# Fitting a nanobody to ribosomal protein uL23

How do you cover a greasy patch without stranding the polar groups around it? This site on uL23, a large ribosomal subunit protein from Spirochaetia, sets hydrophobic side chains beside acids and exposed backbone, which give up water at a cost.

Target sequence: MDYNDVIIRPVLSEKSTELSESAKYVFRVSLKANKHMIKKAVKEIFNVTAERVNVLIVRGKQKRVRHQYGITPAWKKAIVTLKEGEKIDLFENQ

Starting nanobody: EVQLQASGGGLVRPGGSLRLSCAASGFTSAGATMMWVRQAPGKGLEWVSAIMEKFGLPSYADSVKGRFTISRDNAKNTLYLQMNSLKPEDTAVYYCAKRIYGPGGRKEIYWGQGTQVTVSS

In silico complex, binder last:
């Protein structure tokens, strides 16, 4: 797997914004990604060093669409803790 | 060598539309963000819109939300700003810029030449 394909997108929410104050960043990653792959991807994309990576699977949710119920796909969440003094500015309005 | 060339400015009546282009050359970066920044006469720089190249994730200043759309053509390494419902207060020189992440996540910004947009009756 190409390391450029490991991180799918940042997860931007009220909770993830609060975590960024503690150098913690939340990403949706490939289901095939492991912690080692994620550390390398973060270094390549953001040029920062991940001190710790926690991964978990977020279950699909039941959702009603046009008179039917379906279950959304599961996805992998990564919470990346950066080395002291490093940060990722994911917002461009500064 | 890094080069950014903005184009597509002009004179347009209020309510009109323009599409700005910014051709980039000379480098690629997985973590790059492309941006539009404008400067109205006698004012400082105002950030307008940005898009993360890797993720295609756009963002907008409140003053332009719903009227402007940022996009890029990955194959041509070209950034666009579709400006609709233009107002006289949108009159400015529009610059494109590319931000990369240097060591430790440090921002490094490269600027292109500006293009004039004038919205007037």
């Amino acid at each position: 797997m190409d390391y450029n394909d490991v991180i799918i997108r940042p997860v931007l929410s009220e909770k993830s914004t609060e975590l960024s104050e503690s150098a913690k960043y939340v990403f949706r990653v490939s289901l095939k990604a492991n912690k080692h792959m994620i550390k390398k991807a973060v270094k390549e994309i953001f040029n920062v060093t991940a001190e710790r990576v926690n991964v978990l699977i977020v279950r699909g949710k039941q959702k009603r669409v046009r008179h039917q119920y379906g279950i959304t796909p599961a996805w992998k969440k990564a919470i990346v803790t950066l080395k002291e003094g490093e940060k990722i500015d994911l917002f461009e309005n500064q | 060598e890094v080069q950014l060339q903005a184009s597509g400015g002009g004179l347009v009546r209020p309510g009109g539309s323009l599409r700005l282009s910014c051709a980039a050359s000379g480098f690629t970066s997985a973590g790059a963000t492309m941006m539009w920044v404008r400067q109205a006469p006698g004012k400082g720089l105002e950030w307008v819109s940005a898009i993360m190249e890797k993720f295609g994730l756009p963002s907008y200043a409140d003053s332009v939300k719903g009227r402007f759309t940022i996009s890029r053509d990955n194959a041509k390494n070209t950034l666009y700003l579709q400006m609709n419902s233009l107002k006289p207060e949108d009159t400015a020189v529009y610059y494109c810029a590319k931000r990369i992440y240097g060591p430790g996540g440090r921002k490094e910004i490269y600027w292109g030449q500006g293009t004039q947009v004038t919205v007037s009756s």

Structures and outcomes here are computed rather than measured, each effect reflecting how a predicted interface is rated. In each round, a script makes swaps in the incumbent, the best design so far. Residues belong to the nanobody unless marked as the target's, and numbering is sequential along each chain, following no antibody scheme.

## CDR2 and its neighbouring loops

Round 1. Leu57 rests on target Pro10, Arg99 forms a salt bridge with target Glu92, and Pro103 grazes target Asn47. What does p.Leu57Tyr/p.Arg99Asn/p.Pro103Asn do?

Prediction: Computed binding goes down sharply, and no reliable pose emerges. Removing the charge opposite target Glu92 is one plausible cause.

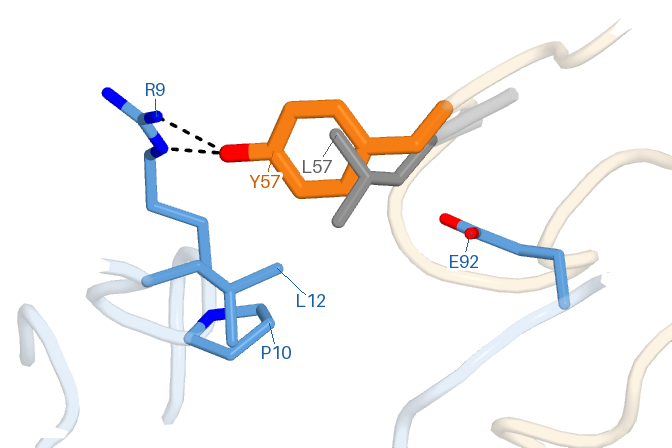
The p.Leu57Tyr swap near target Pro10 and Leu12, with the old side chain gray, the new one orange and target residues blue. The close-ups each come from a single predicted structure, whose polar contacts are dashed; only those that persist from model to model count as bonds in the text.

Round 2. Gly31 brushes target Ile45, Lys54 hydrogen-bonds to the backbone of target Asn4, and Phe55 covers a patch of target Ile7, Ile8, Arg9, Pro10 and Phe46. How does p.Gly31Leu/p.Lys54Asn/p.Phe55Tyr fare?

Prediction: This is expected to be a much weaker binder, with uncertain placement. Tyrosine's hydroxyl may be awkward to bury in that largely hydrophobic patch.

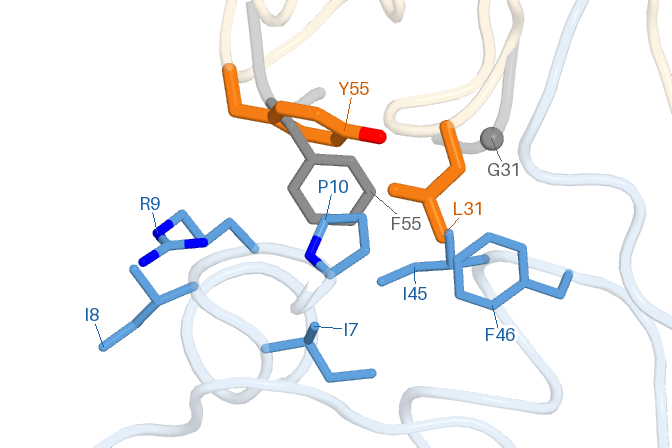
The p.Phe55Tyr/p.Gly31Leu swaps beside target Ile7, Ile45 and Phe46.

Round 3. Thr33 lies against target Glu92, and Phe55 occupies the patch. What about p.Thr33Ser/p.Phe55Leu?

Prediction: Computed binding falls steeply. The complex is unresolved, but both side chains shrink, possibly leaving gaps.

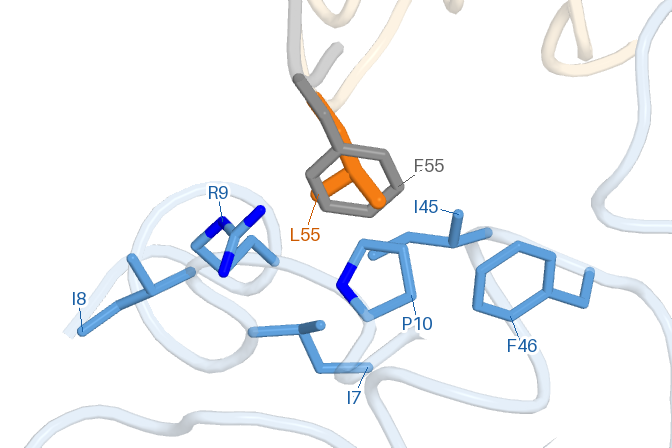
The p.Phe55Leu swap among target Ile7, Pro10 and Phe46.

Round 4. Lys54 meets target Asn4, Leu57 meets target Pro10, and Gly105 pairs backbone to backbone with target Asn47. What follows from p.Lys54Gln/p.Leu57Trp/p.Gly105Asp?

Prediction: A far weaker binder is expected. With no dependable structure, crowding by tryptophan and lost glycine flexibility are only guesses.

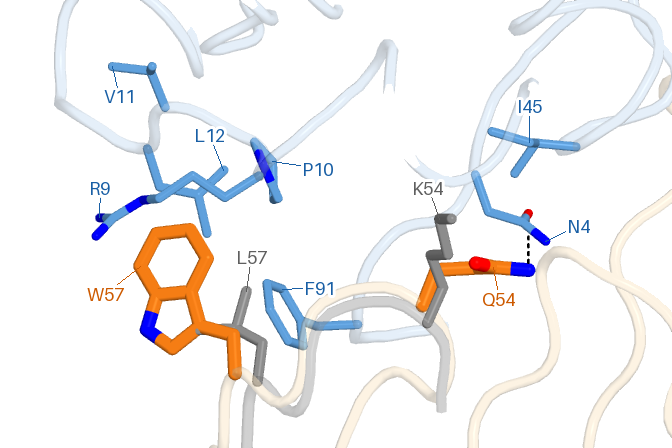
The p.Lys54Gln/p.Leu57Trp swaps near target Asn4 and Pro10.

## The hydrophobic patch and the CDR3 turn

Round 5. Phe55 sits on the patch, while the backbones of Gly102 and Gly105 hydrogen-bond to target Asn47. Where does p.Phe55Tyr/p.Gly102Arg/p.Gly105Thr lead?

Prediction: Computed binding goes far down, leaving no trustworthy pose. The turn may need backbone angles that glycine adopts most easily.

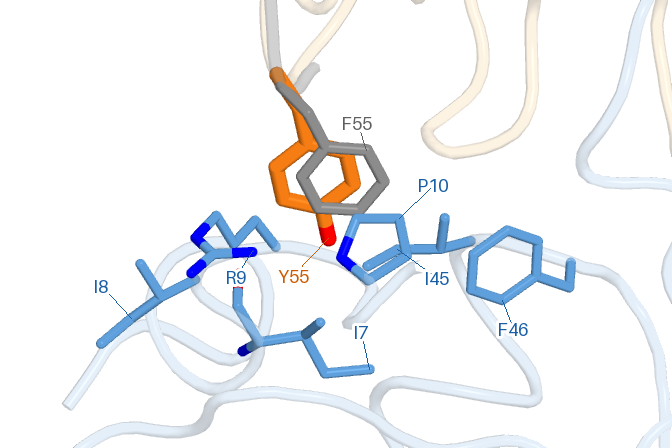
The p.Phe55Tyr swap facing target Ile8, Pro10 and Phe46.

Round 6. Phe55 shares target Phe46 with Tyr101, which also touches target Ile88 and hydrogen-bonds to target Asn47 and Asp89. What happens with p.Phe55Trp/p.Tyr101Pro?

Prediction: Computed binding goes up, and this variant replaces the starting design as incumbent. Trp55 keeps the patch and adds a hydrogen bond to the backbone of target Ile8. Pro101 retains only target Phe46, while Met52 gains packing against target Leu90 and Lys54 loses its packing against target Asn4. Tryptophan's ring NH, a stiffer CDR3, or both could explain the gain.

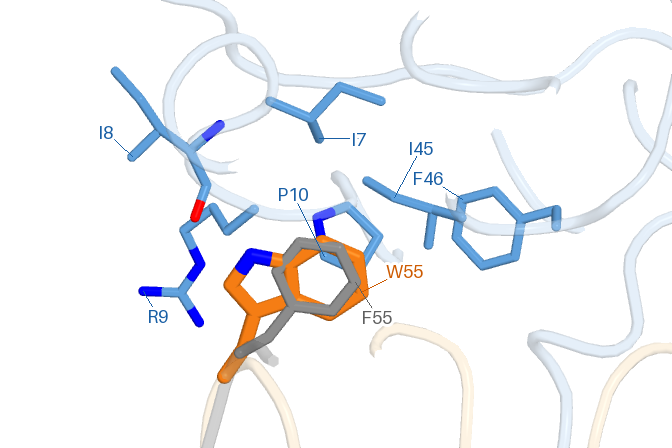
The p.Phe55Trp swap beside target Ile8, Pro10 and Phe46.

Round 7. Lys54 bonds to target Asn4 and leans on target Ile45, Gly102 bonds to target Asn47, and Lys107 contacts target Asp89 and Gln94. How does p.Lys54Leu/p.Gly102Leu/p.Lys107Ser compare?

Prediction: It is expected to be a weaker binder. Leu54 keeps only target Ile45, and Leu102 merely skims target Phe46 and Asn47. New hydrogen bonds, from Ser107 to target Asp89 and from the Pro101 backbone to target Asn47, apparently cannot repay those lost.

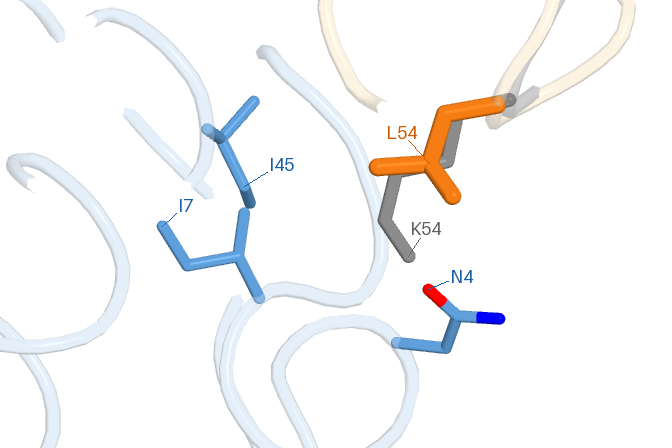
The p.Lys54Leu swap near target Asn4, Ile7 and Ile45.

Round 8. Ala30 sits against target Ile45, and Trp55 covers the patch while bonding to target Ile8. What comes of p.Ala30Ser/p.Trp55Phe?

Prediction: Computed binding is essentially unchanged, so the incumbent stays. Ser30 hardly reaches the target, and Phe55 keeps the packing without the hydrogen bond. Lys54 regains packing against target Asn4, and Pro101 bonds to target Asn47. Tryptophan's bond therefore seems dispensable here, perhaps because those contacts compensate.

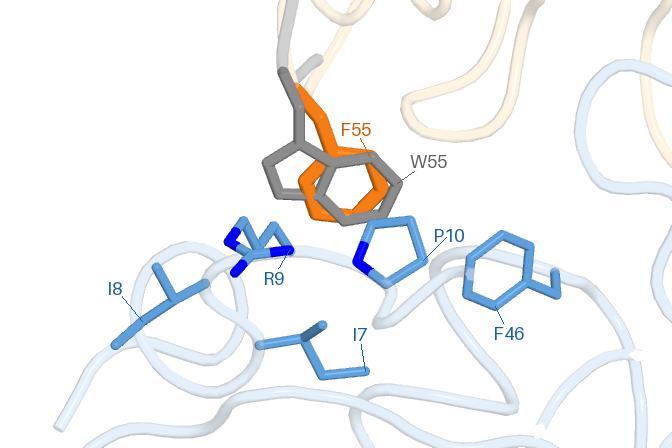
The p.Trp55Phe swap against target Ile8, Pro10 and Phe46.

Round 9. Pro101 touches target Phe46, while Lys107 lies along target Asp89 and bonds to the backbone of target Gln94. What does p.Pro101Gly/p.Lys107Ser bring?

Prediction: Computed binding drops heavily, and the nanobody cannot be placed with confidence. Glycine may both remove packing and loosen the loop.

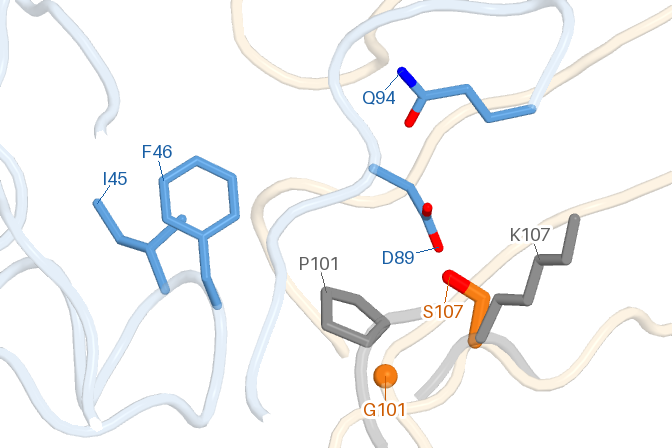
The p.Pro101Gly/p.Lys107Ser swaps near target Phe46, Asp89 and Gln94.

## Around target Ile45 and Asn47

Round 10. Ala30 contacts target Ile45, Glu53 has no steady partner on the target, and Leu57 contacts target Pro10. What is the effect of p.Ala30Pro/p.Glu53Val/p.Leu57Ile?

Prediction: This is expected to be a stronger binder, and it becomes the incumbent. Pro30 and Ile57 keep the same partners and Val53 still has none, so contacts do not explain the gain. Proline might help hold CDR1 in shape.

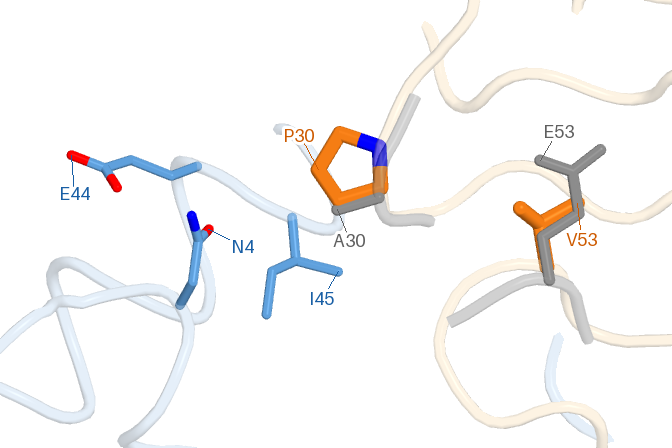
The p.Ala30Pro/p.Glu53Val swaps with target Asn4, Glu44 and Ile45.

Round 11. Met52 nestles against target Pro10 and Leu90, and Gly104 pairs with the backbone of target Asn47. How about p.Met52Tyr/p.Gly104Arg?

Prediction: Computed binding goes down a long way, with no convincing arrangement. A rigid ring may not fit where methionine bends, and arginine could strain the turn.

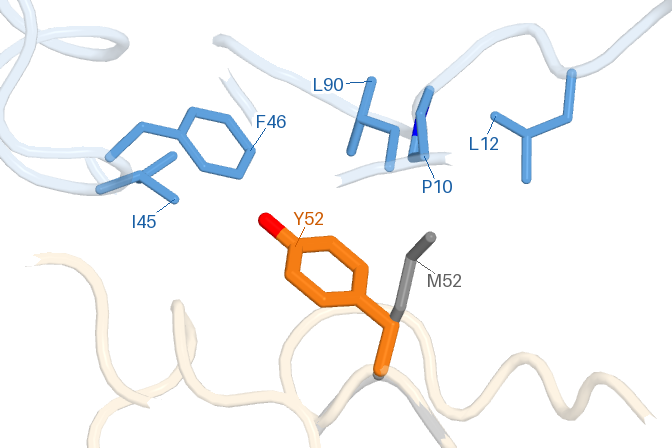
The p.Met52Tyr swap near target Pro10, Phe46 and Leu90.

Round 12. Gly102 and Gly105 hydrogen-bond to target Asn47, which Pro103 only brushes. What does p.Gly102Asp/p.Pro103Lys/p.Gly105Arg change?

Prediction: The variant is expected to bind far more weakly. Its contacts are uncertain, but three charged side chains could disrupt a turn that works through its backbone.

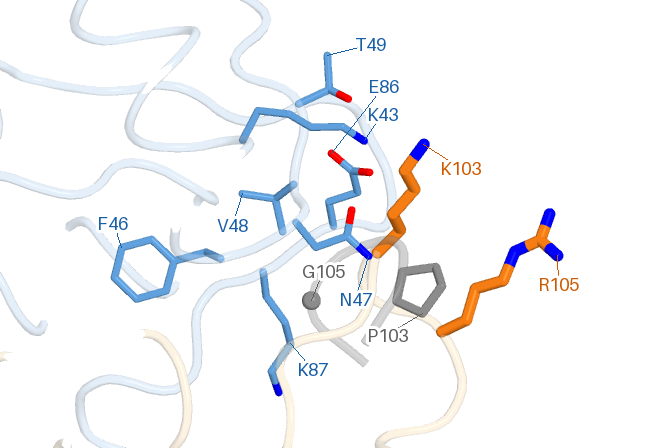
The p.Pro103Lys/p.Gly105Arg swaps around target Asn47, Glu86 and Lys87.

## The acidic edge

Round 13. Arg99 pairs with target Glu92 and bonds to the backbone of target Asp89, a residue Lys107 also touches. How does p.Arg99His/p.Lys107His do?

Prediction: Computed binding goes down markedly. His107 touches and hydrogen-bonds to target Asp89, but His99 only grazes target Gln94, and Gly31 loses a backbone bond to target Ile45. Shorter and mostly neutral, histidine probably cannot replace arginine's salt bridge.

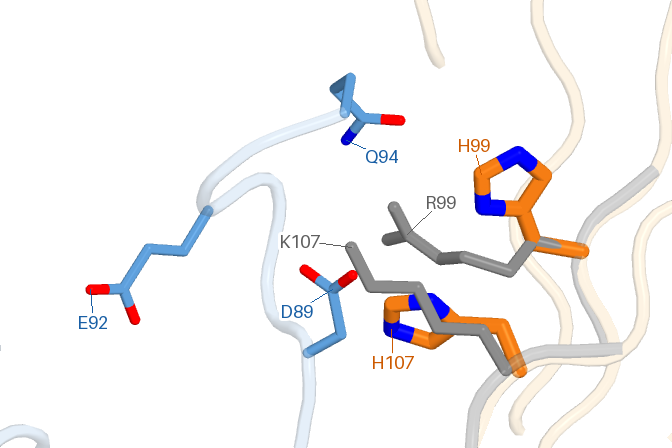
The p.Arg99His/p.Lys107His swaps opposite target Asp89, Glu92 and Gln94.

## The patch and its rim

Round 14. Trp55 spans the patch, and Gly104 bonds to target Asn47. What results from p.Trp55Thr/p.Gly104Asn?

Prediction: A much weaker binder is expected, without a settled pose. Threonine is probably too small for the patch, though the altered turn may contribute.

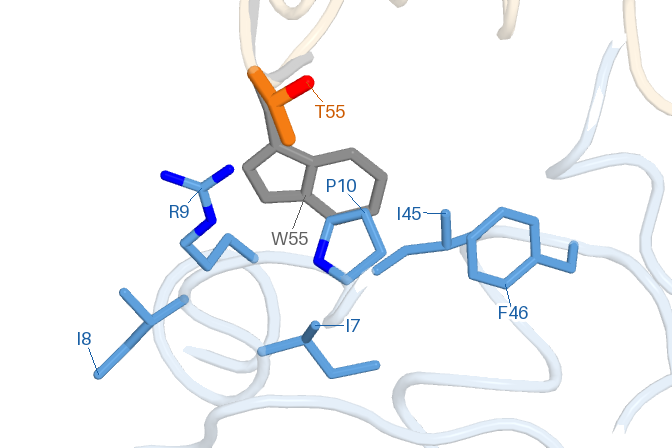
The p.Trp55Thr swap beside target Ile7, Pro10 and Phe46.

Round 15. Gly31 shares a backbone hydrogen bond with target Ile45, and Ile57 rests against target Pro10. Where does p.Gly31Pro/p.Ile57Val land?

Prediction: Computed binding plunges, and the docking is unclear. Proline restricts the backbone and lacks an amide hydrogen, so it could break that bond, while valine offers less packing surface.

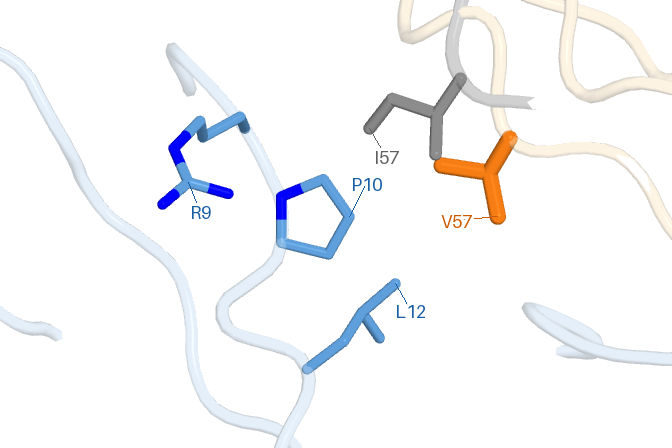
The p.Ile57Val swap near target Arg9, Pro10 and Leu12.

Round 16. Besides their packing, Lys54 and Trp55 hydrogen-bond to the target backbone at Asn4 and Ile8, respectively. What does p.Lys54Ile/p.Trp55Phe yield?

Prediction: Computed binding goes down. Ile54 touches target Asn4 and Ile45, Phe55 covers the patch, and Pro30 reaches target Tyr3, but both hydrogen bonds disappear. Since round 8 tolerates phenylalanine, losing lysine is the likelier cause.

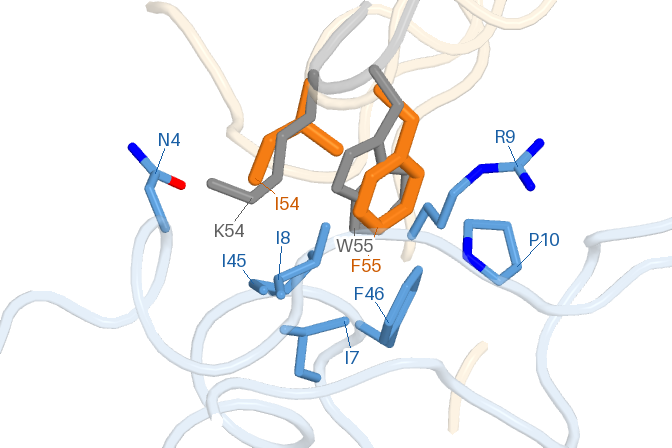
The p.Lys54Ile/p.Trp55Phe swaps with target Asn4, Ile8 and Ile45.

## What this target wants

The best design comes from round 10 and carries p.Ala30Pro/p.Glu53Val/p.Phe55Trp/p.Leu57Ile/p.Tyr101Pro. It is expected to be a much stronger binder than the start, with moderate confidence in its modelled interface.

Final nanobody: EVQLQASGGGLVRPGGSLRLSCAASGFTSPGATMMWVRQAPGKGLEWVSAIMVKWGIPSYADSVKGRFTISRDNAKNTLYLQMNSLKPEDTAVYYCAKRIPGPGGRKEIYWGQGTQVTVSS

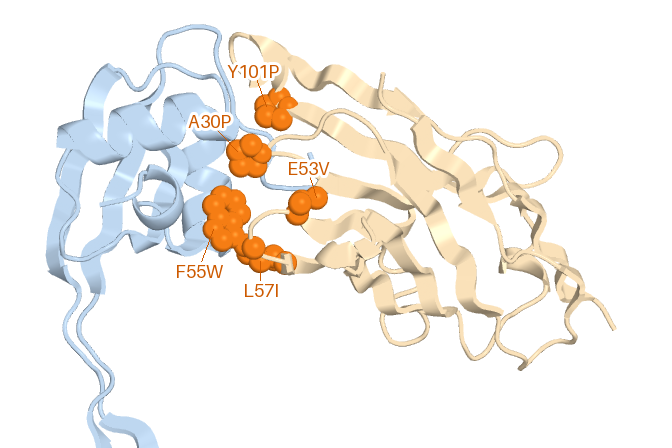
The whole final complex, with the target pale blue, the nanobody pale orange and side chains that differ from the start as orange spheres.

Swaps always come in groups, so preferences at single positions are inferences. The predictions favor a large aromatic at position 55, tryptophan or phenylalanine, over the patch around target Pro10 and Phe46. Nonpolar Pro30, Met52, Ile57 and Pro101 supply the surrounding packing.

At the polar rim, they favor Lys54 reaching the backbone of target Asn4, Arg99 pairing with target Glu92, and Lys107 beside target Asp89. Glycines suit the close backbone contacts, with Gly31 at target Ile45 and Gly102, Gly104 and Gly105 at target Asn47.

The predictions disfavor variants that replace those glycines, remove those positive charges, or put leucine, threonine or tyrosine at position 55.